Researcher: How does a nanobody hold a site where greasy helix side chains lie between loops bearing charges and exposed backbone? It must cover the nonpolar surface without stranding polar groups. The target is a PTS EIIA type-2 domain-containing protein from Geodermatophilaceae.

Target sequence: MIGTLTDDLVLVHPAVSDRAALLRLMAEHAHRAGRVHDTFADAVVEREGRFPTGLPTAVPSAIPHTDAGHVVSAGAVVALLAEPVTFVEMGSSDREVAARLVVMLLVQDPDQQVTALGEVIAALQDPALADRLATVEHPGDLVRALRPEGAVGPA

Starting nanobody: EVQLVESGGGLVQPGGSLRLSCAASGRTSSILIMAWFRQAPGQEREFVAGIYVVTGNTLYADSVRGRFTNSRDNSKNTLYLQMNSLRAEDTAVYYCAARTLFPDLDPDDEVNYQYWGQGTLVTVSS

The two are predicted to dock like this:
């Protein structure tokens, strides 16, 4: 669930320039946190090659994930990129997405995670997301930027 | 939960056209793929066409490629199937289906779809 990320599952401006390196870095964070099996990194890289997850949203993004069996506990690893990393557009064989926000989904049981997926997709399609991300400098800022509308603010 | 309601079925002559609609309502933001499946009497349900909701990219079964066009109105959460050059073998009940995540890698496999409409009958007279 995005709203419960710890700092070790959030990367702001990681020093990577290539999709496989990014995916392995994000997977390593999840593995060190005990959230995935040691098979997850290879699985997510292989799956992204076969079934790309790039999304040409207002903030270009991707939602890499694995098939069942690689995740110990459900959640996400989120990376906000200083320089875009090229993904392939979901459902395409060749259209590129210069991803700026990558949400690696730790899917243990997809049928029981429908609400969390819906929240991620809604956040990625929110036209105000770019403005919220423009002020992100630290992991806590990124978590706040990804929260659903209406879950914010002192009144 | 998501509700899917198909419409637009009916009787048409060979070579004719129909446009099917599927209106999605409820918690639709979690849907990644919408698809059309069809089932002729006594046959297994088969994939017809699919669309990736966020990207708009489409895929088609070989039997309908070039004749059917899948499209989506993002503002209305409505999936359309434009069926041209209809043939007798296109006679079937057409089902709208939707899925959230990819628990299996094959978007044309019906077992990967969690939500289903009740179907709309298309009859191509012969």
């Amino acid at each position: 669930m995005i709203g419960t990320l710890t700092d070790d599952l959030v990367l702001v401006h990681p020093a990577v320039s290539d999709r496989a390196a990014l995916l392995r870095l994000m997977a390593e964070h999840a593995h060190r946190a005990g959230r995935v099996h040691d098979t997850f990194a290879d699985a997510v890289v292989e799956r992204e090659g076969r079934f790309p997850t790039g999304l040409p949203t207002a903030v270009p993004s991707a939602i890499p994930h694995t098939d069942a069996g690689h995740v110990v506990s459900a959640g996400a690893v989120v990376a906000l990129l200083a320089e875009p990393v090229t993904f392939v557009e979901m459902g395409s064989s060749d259209r590129e997405v210069a991803a700026r926000l990558v949400v690696m989904l730790l899917v243990q049981d997809p049928d029981q995670q429908v609400t969390a997926l819906g929240e991620v997709i809604a956040a990625l399609q929110d036209p105000a997301l770019a403005d919220r991300l423009a002020t992100v400098e630290h992991p806590g800022d990124l978590v706040r930027a990804l929260r659903p509308e209406g879950a914010v603010g002192p009144a | 939960e998501v509700q899917l309601v198909e419409s637009g079925g009916g009787l048409v002559q060979p070579g004719g056209s129909l446009r099917l609609s599927c209106a999605a309502s409820g918690r639709t933001s979690s849907i990644l793929i919408m698809a059309w499946f069809r089932q002729a009497p006594g046959q297994e349900r088969e994939f017809v066409a699919g669309i990736y909701v966020v990207t708009g990219n489409t895929l088609y079964a070989d039997s309908v490629r070039g004749r059917f066009t899948n499209s989506r109105d993002n503002s209305k959460n409505t999936l359309y199937l434009q069926m041209n050059s209809l043939r007798a073998e296109d006679t079937a009940v057409y089902y709208c289906a939707a899925r959230t995540l990819f628990p299996d890698l094959d978007p044309d496999d019906e077992v990967n779809y969690q939500y289903w409409g009740q179907g709309t009958l298309v009859t191509v007279s012969s």

Modeller: The structures and binding effects discussed here are inferred by computation, not observed. Numbering runs sequentially along each chain, without an antibody scheme, and each mutant is built on and compared with the best design so far.

Researcher: What do N57I in CDR2 and L105T in CDR3 do?

Modeller: Predicted affinity is far lower, so the starting design stays. Binder Asn57 hydrogen-bonds to the target's Glu89, Arg95 and Met90 backbone, whereas binder Leu105 only grazes the surface. An isoleucine side chain cannot make those bonds, a plausible cause, although the mutant cannot be placed reliably.

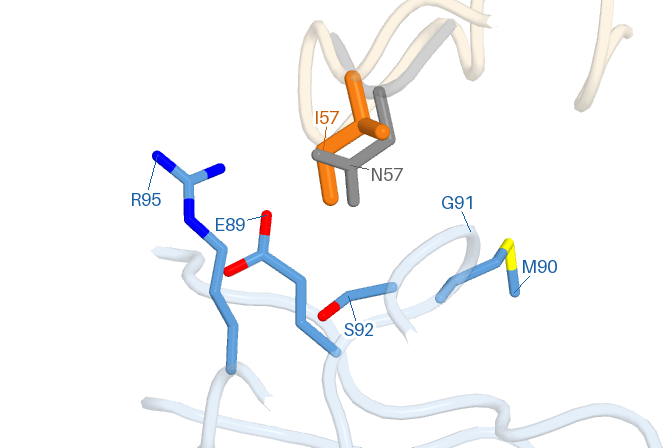
N57I, with the old side chain gray, the new one orange, and target residues including Glu89, Met90 and Arg95 blue. In every panel, a dashed line is a polar contact in that particular model; the text goes by what most predictions agree on, which may be fewer bonds.

Researcher: And T100V, P103E and L105H, all in CDR3?

Modeller: Predicted binding is essentially unchanged, and none is kept. Val100 preserves the contact with target Val114, Glu103 adds hydrogen bonds to target Arg47 and Ala68, and His105 rests against target Phe51. Binder Arg99 now lies near the similarly positive Arg47, which may offset these gains.

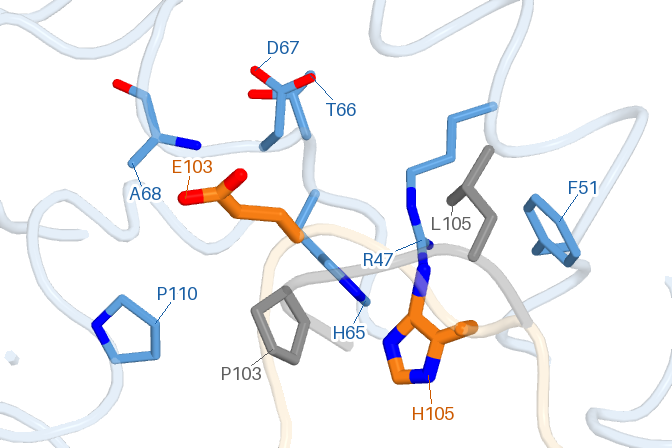
P103E and L105H near target Arg47, Phe51, Asp67 and Ala68.

Researcher: What about V54F in CDR2, with R99K and L105G in CDR3?

Modeller: This mutant is a better predicted binder and becomes the best design so far. Val54 touches target Leu55 and Gln125; Phe54 instead meets Ile121 on the target helix, a nonpolar partner suited to a ring. Neither residue at binder position 99 makes a lasting contact, and Gly105 only brushes target Phe51. The ring may help, but its contribution is not isolated.

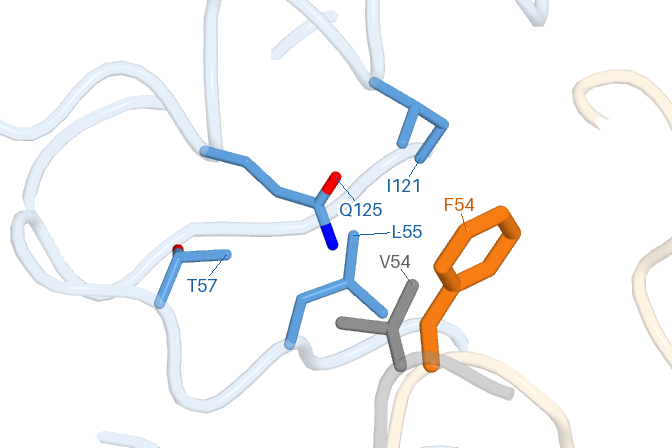
V54F among target Leu55, Ile121 and Gln125.

Researcher: How do R27Y in CDR1 and L101F in CDR3 fare?

Modeller: Computed binding goes down. Tyr27 lies against target Val114, as arginine does. Phe101 keeps target His65 and Leu117 and adds Ile63 and Ile121, while binder Ser30 loses Val114. The contacts do not readily explain the decline.

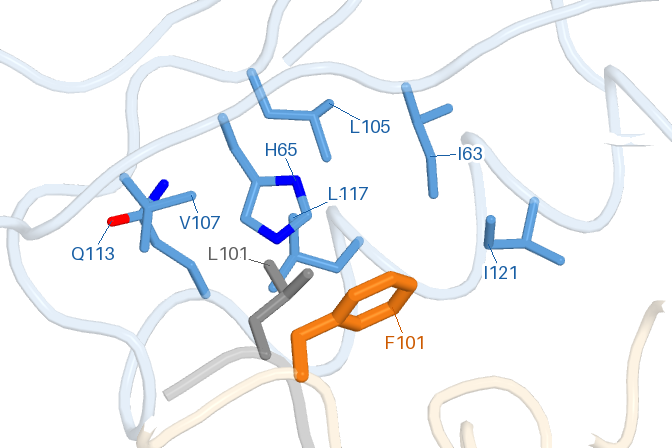
L101F beside target Ile63, His65, Leu117 and Ile121.

Researcher: What follows from L32N in CDR1 and P103L in CDR3?

Modeller: Predicted affinity is higher, and both are carried forward. Neither old residue has a persistent contact at this stage, and Asn32 and Leu103 merely skim target Met90 and Arg47, respectively. The effect may be indirect: binder Leu101 gains target Ile63 and bonds through its own backbone to target His65, while binder Phe102 leaves His65 and its neighbours. Removing proline could let CDR3 settle differently.

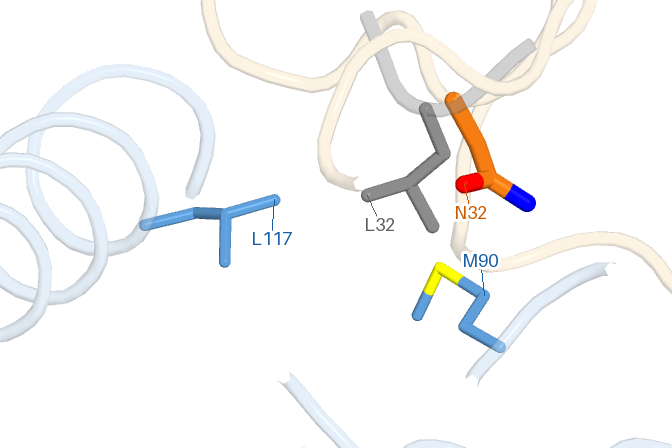
L32N near target Met90 and Leu117.

Researcher: What about T55S and N57R in CDR2, with D104Y in CDR3?

Modeller: The mutant comes out far behind in the prediction, with no dependable placement. It alters Thr55 and Asn57, both bonded to the target's Met90 backbone, and removes Asp104's salt bridge to target Arg47. Any of these could matter.

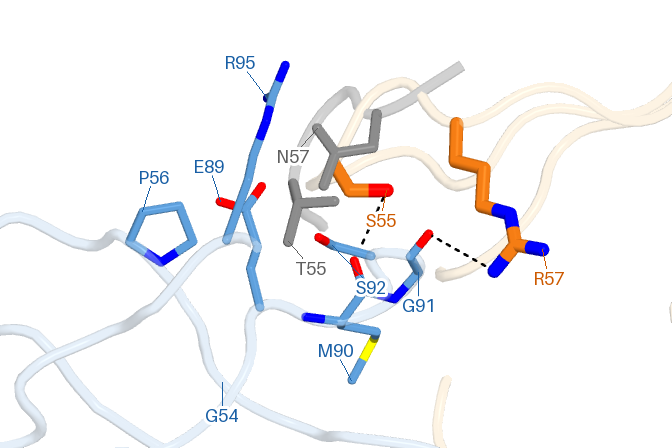
N57R and T55S beside target Pro56, Glu89, Met90 and Arg95.

Researcher: And S29Y and S30L in CDR1, with L103Q?

Modeller: Predicted binding is reduced. Both serines touch target Val114, and their replacements reach further along that helix, Tyr29 to Thr115 and Gly118, Leu30 to Leu117. However, binder Leu101 loses Leu117, and Gln103 finds no stable partner. Added CDR1 bulk may compete with CDR3 for the helix.

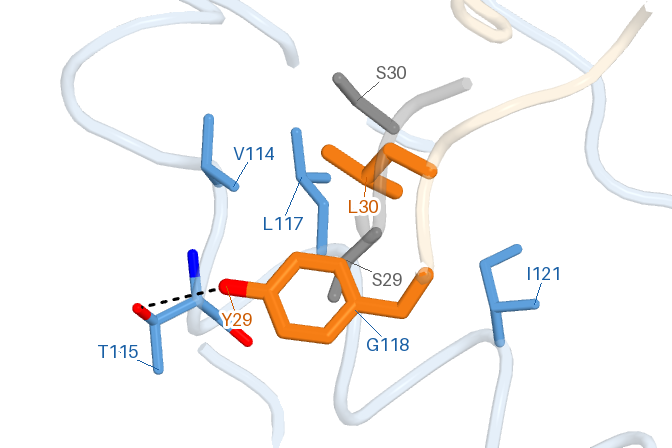
S29Y and S30L along target Val114, Thr115, Leu117 and Gly118.

Researcher: What happens with N57A, L103W and D104M?

Modeller: Computed binding goes down sharply. Ala57 still touches target Gly91 but loses asparagine's hydrogen bonds. Met104 lies against target Arg47 without aspartate's complementary charge, and Trp103 remains peripheral. Nonpolar contact appears a poor exchange for these polar pairings.

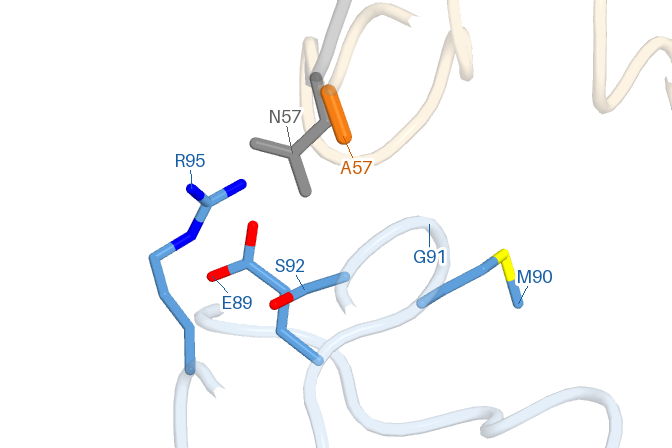
N57A facing target Glu89, Gly91 and Arg95.

Researcher: How about T100V, L101I and G105F?

Modeller: That is a much poorer predicted binder. Val100 hardly reaches the target, while Phe105 gains target Arg47, Phe51 and Asp67. Ile101 retains nonpolar contacts but loses the backbone bond to target His65, and binder Arg27 and Ser29 leave target Val114. Those losses may outweigh the added surface.

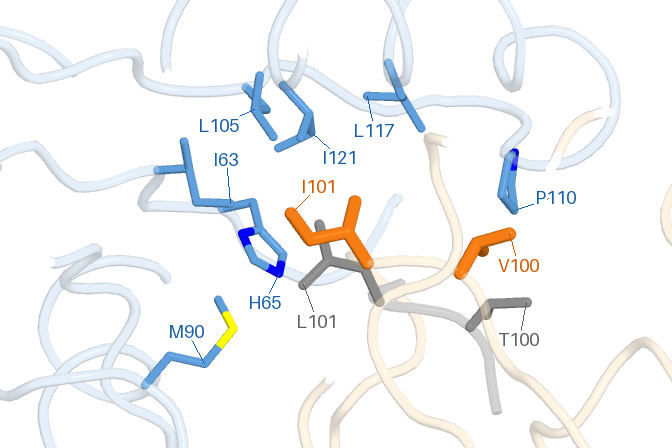
L101I and T100V near target Ile63, His65, Pro110 and Leu117.

Researcher: And N32D, Y52F and F102Y, one in each CDR?

Modeller: Predicted affinity is lower. Asp32 loses a faint contact with target Met90, while Phe52 preserves tyrosine's contacts with Met90 and Gly91. Tyr102 keeps target Val107 and Pro110 but loses Leu117, so its hydroxyl may suit this nonpolar patch poorly.

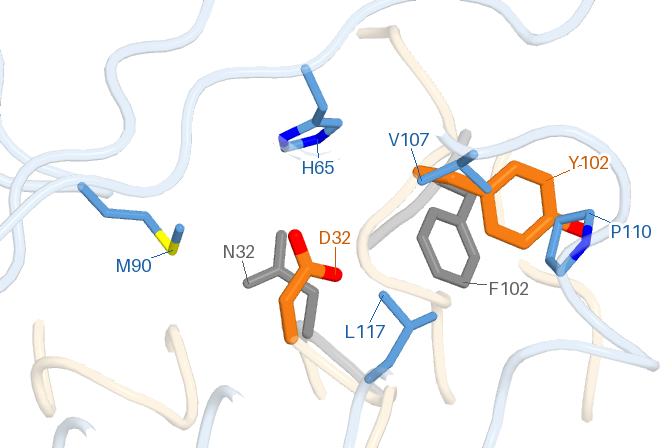
F102Y and N32D with target Met90, Val107, Pro110 and Leu117.

Researcher: What if N32D comes with Y52L and D104S?

Modeller: Predicted binding is greatly reduced, and the mutant's position is uncertain. Leucine removes the ring lying against target Met90 and Gly91, and serine cannot form a salt bridge with target Arg47. Either could contribute, as could the new charge on Asp32.

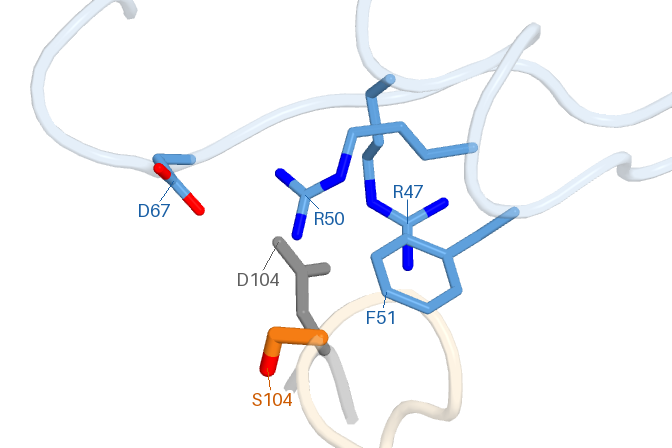
D104S laid onto the earlier design's pose, near target Arg47, Phe51 and Asp67.

Researcher: What do T55M, G105S and D106Q give?

Modeller: A far poorer predicted binder, without a trustworthy bound arrangement. Binder Gly105 and Asp106 only brush target Phe51, whereas Thr55 both touches target Met90 and bonds to its backbone. Replacing that small polar side chain with a long one is a reasonable suspect.

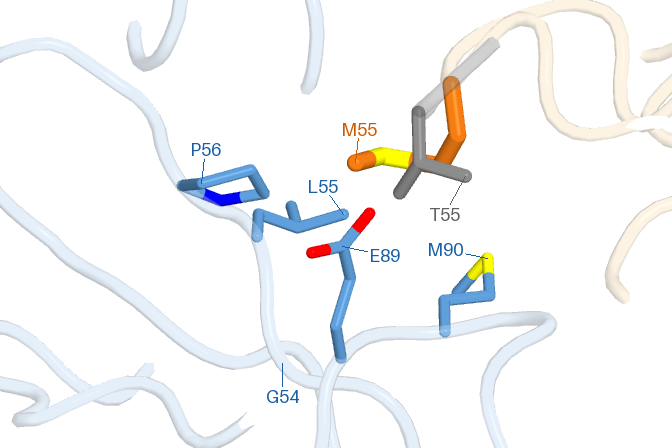
T55M beside target Gly54, Pro56 and Met90.

Researcher: And S29F, N57R and L103P?

Modeller: Computed binding goes down steeply. Arg57 loses asparagine's hydrogen bonds and brings positive charge near target Arg95. Phe29 exchanges target Val114 for Thr115 and Gly118. With proline restored, binder Leu101 also loses its bond to target His65, consistent with position 103 influencing the loop's shape.

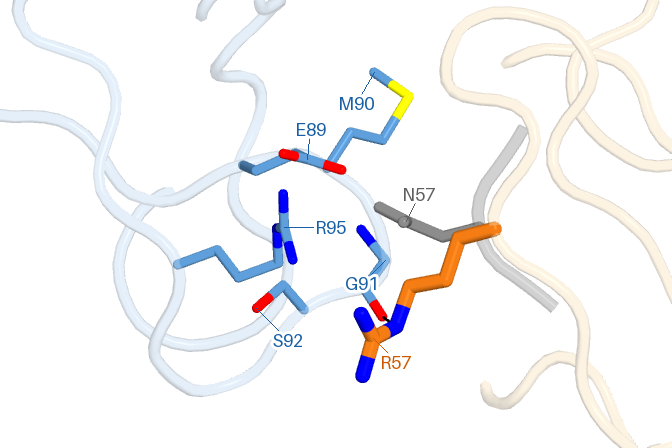
N57R near target Gly91, Ser92 and Arg95.

Researcher: What about N57R with F54V?

Modeller: Predicted affinity is much lower. Val54 returns to target Leu55 and Gln125, giving up Met90 and Ile121. Arg57 again sits near target Arg95, and binder Thr55 loses its bond to the Met90 backbone. CDR2 seems to lose both polar and nonpolar support.

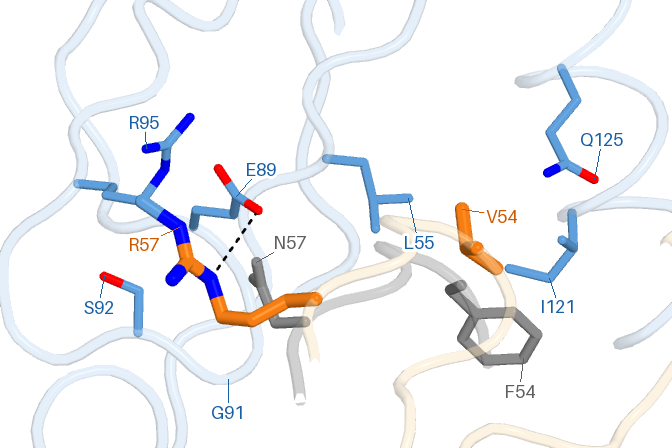
N57R and F54V with target Leu55, Arg95, Ile121 and Gln125.

Researcher: How do N32W, N57S and F102W turn out?

Modeller: They come out well behind in the prediction. Ser57 keeps the bonds to target Glu89 and Met90 but misses Arg95. Trp32 meets Met90, and Trp102 spreads across target Ile63, His65 and the helix. The nanobody shifts, however, and its Arg27 and Ser29 lose target Val114. The large rings may be accommodated at the expense of the existing fit.

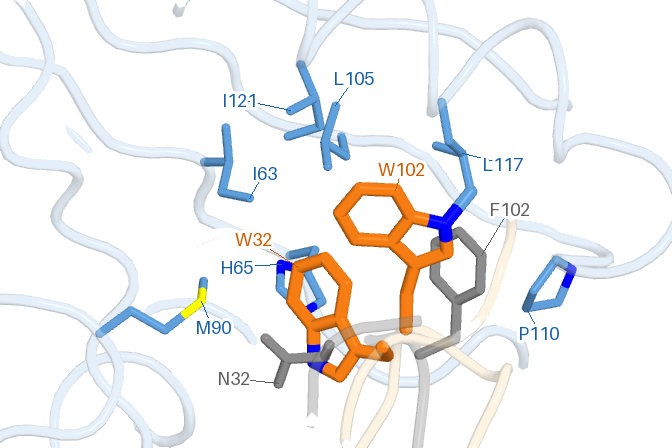
F102W and N32W among target Ile63, His65, Met90 and Leu117.

Researcher: And N32S, T55V and G105K?

Modeller: Predicted binding is strongly reduced. Ser32 has no regular partner. Valine resembles threonine in shape and still touches target Met90, but lacks the hydroxyl and loses the backbone bond. Lys105 forms a salt bridge with target Asp67, apparently too little to offset that loss and weakened CDR1 contacts.

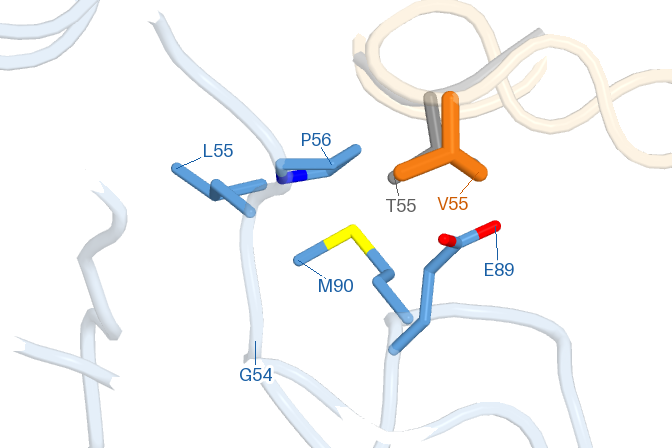
T55V beside target Pro56, Glu89 and Met90.

Researcher: Which design is best overall?

Modeller: The one carrying L32N, V54F, R99K, P103L and L105G. It is a far better predicted binder than the start, with a confidently modelled interface.

Its sequence: EVQLVESGGGLVQPGGSLRLSCAASGRTSSINIMAWFRQAPGQEREFVAGIYVFTGNTLYADSVRGRFTNSRDNSKNTLYLQMNSLRAEDTAVYYCAAKTLFLDGDPDDEVNYQYWGQGTLVTVSS

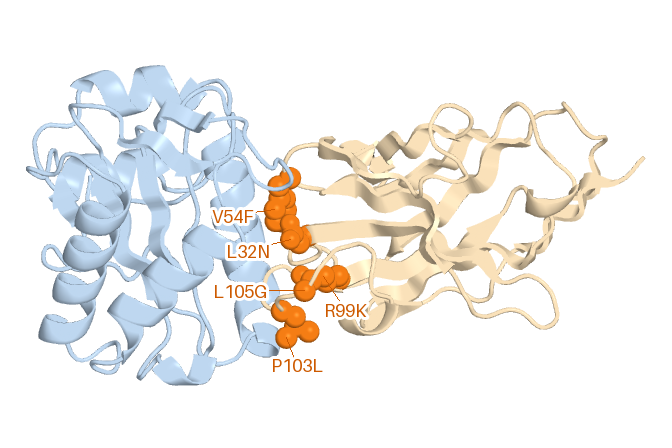
The whole final complex, with the target pale blue, the binder pale orange and side chains that differ from the start as orange spheres.

Researcher: So what does this target want from a binder?

Modeller: Substitutions always come in groups here, so individual preferences are inferences. The predictions favor compact hydrogen-bonding residues, Thr55 and Asn57, against the target loop bearing Glu89, Met90 and Arg95, and an acidic Asp104 opposite target Arg47. Every mutant replacing any of those binder residues falls far behind.

For the nonpolar surface, they favor aromatic Tyr52 and Phe54 around target Met90, with Phe54 also reaching Ile121. Binder Leu101 fits against target Ile63, His65 and Leu117, and Phe102 against target Val107, Pro110 and Leu117. Binder Arg27 and the small Ser29 and Ser30 cover target Val114.

The predictions argue against positive charge beside target Arg95, larger side chains at binder positions 29, 30, 101 and 102, and trading well-matched hydrogen bonds for extra contact area.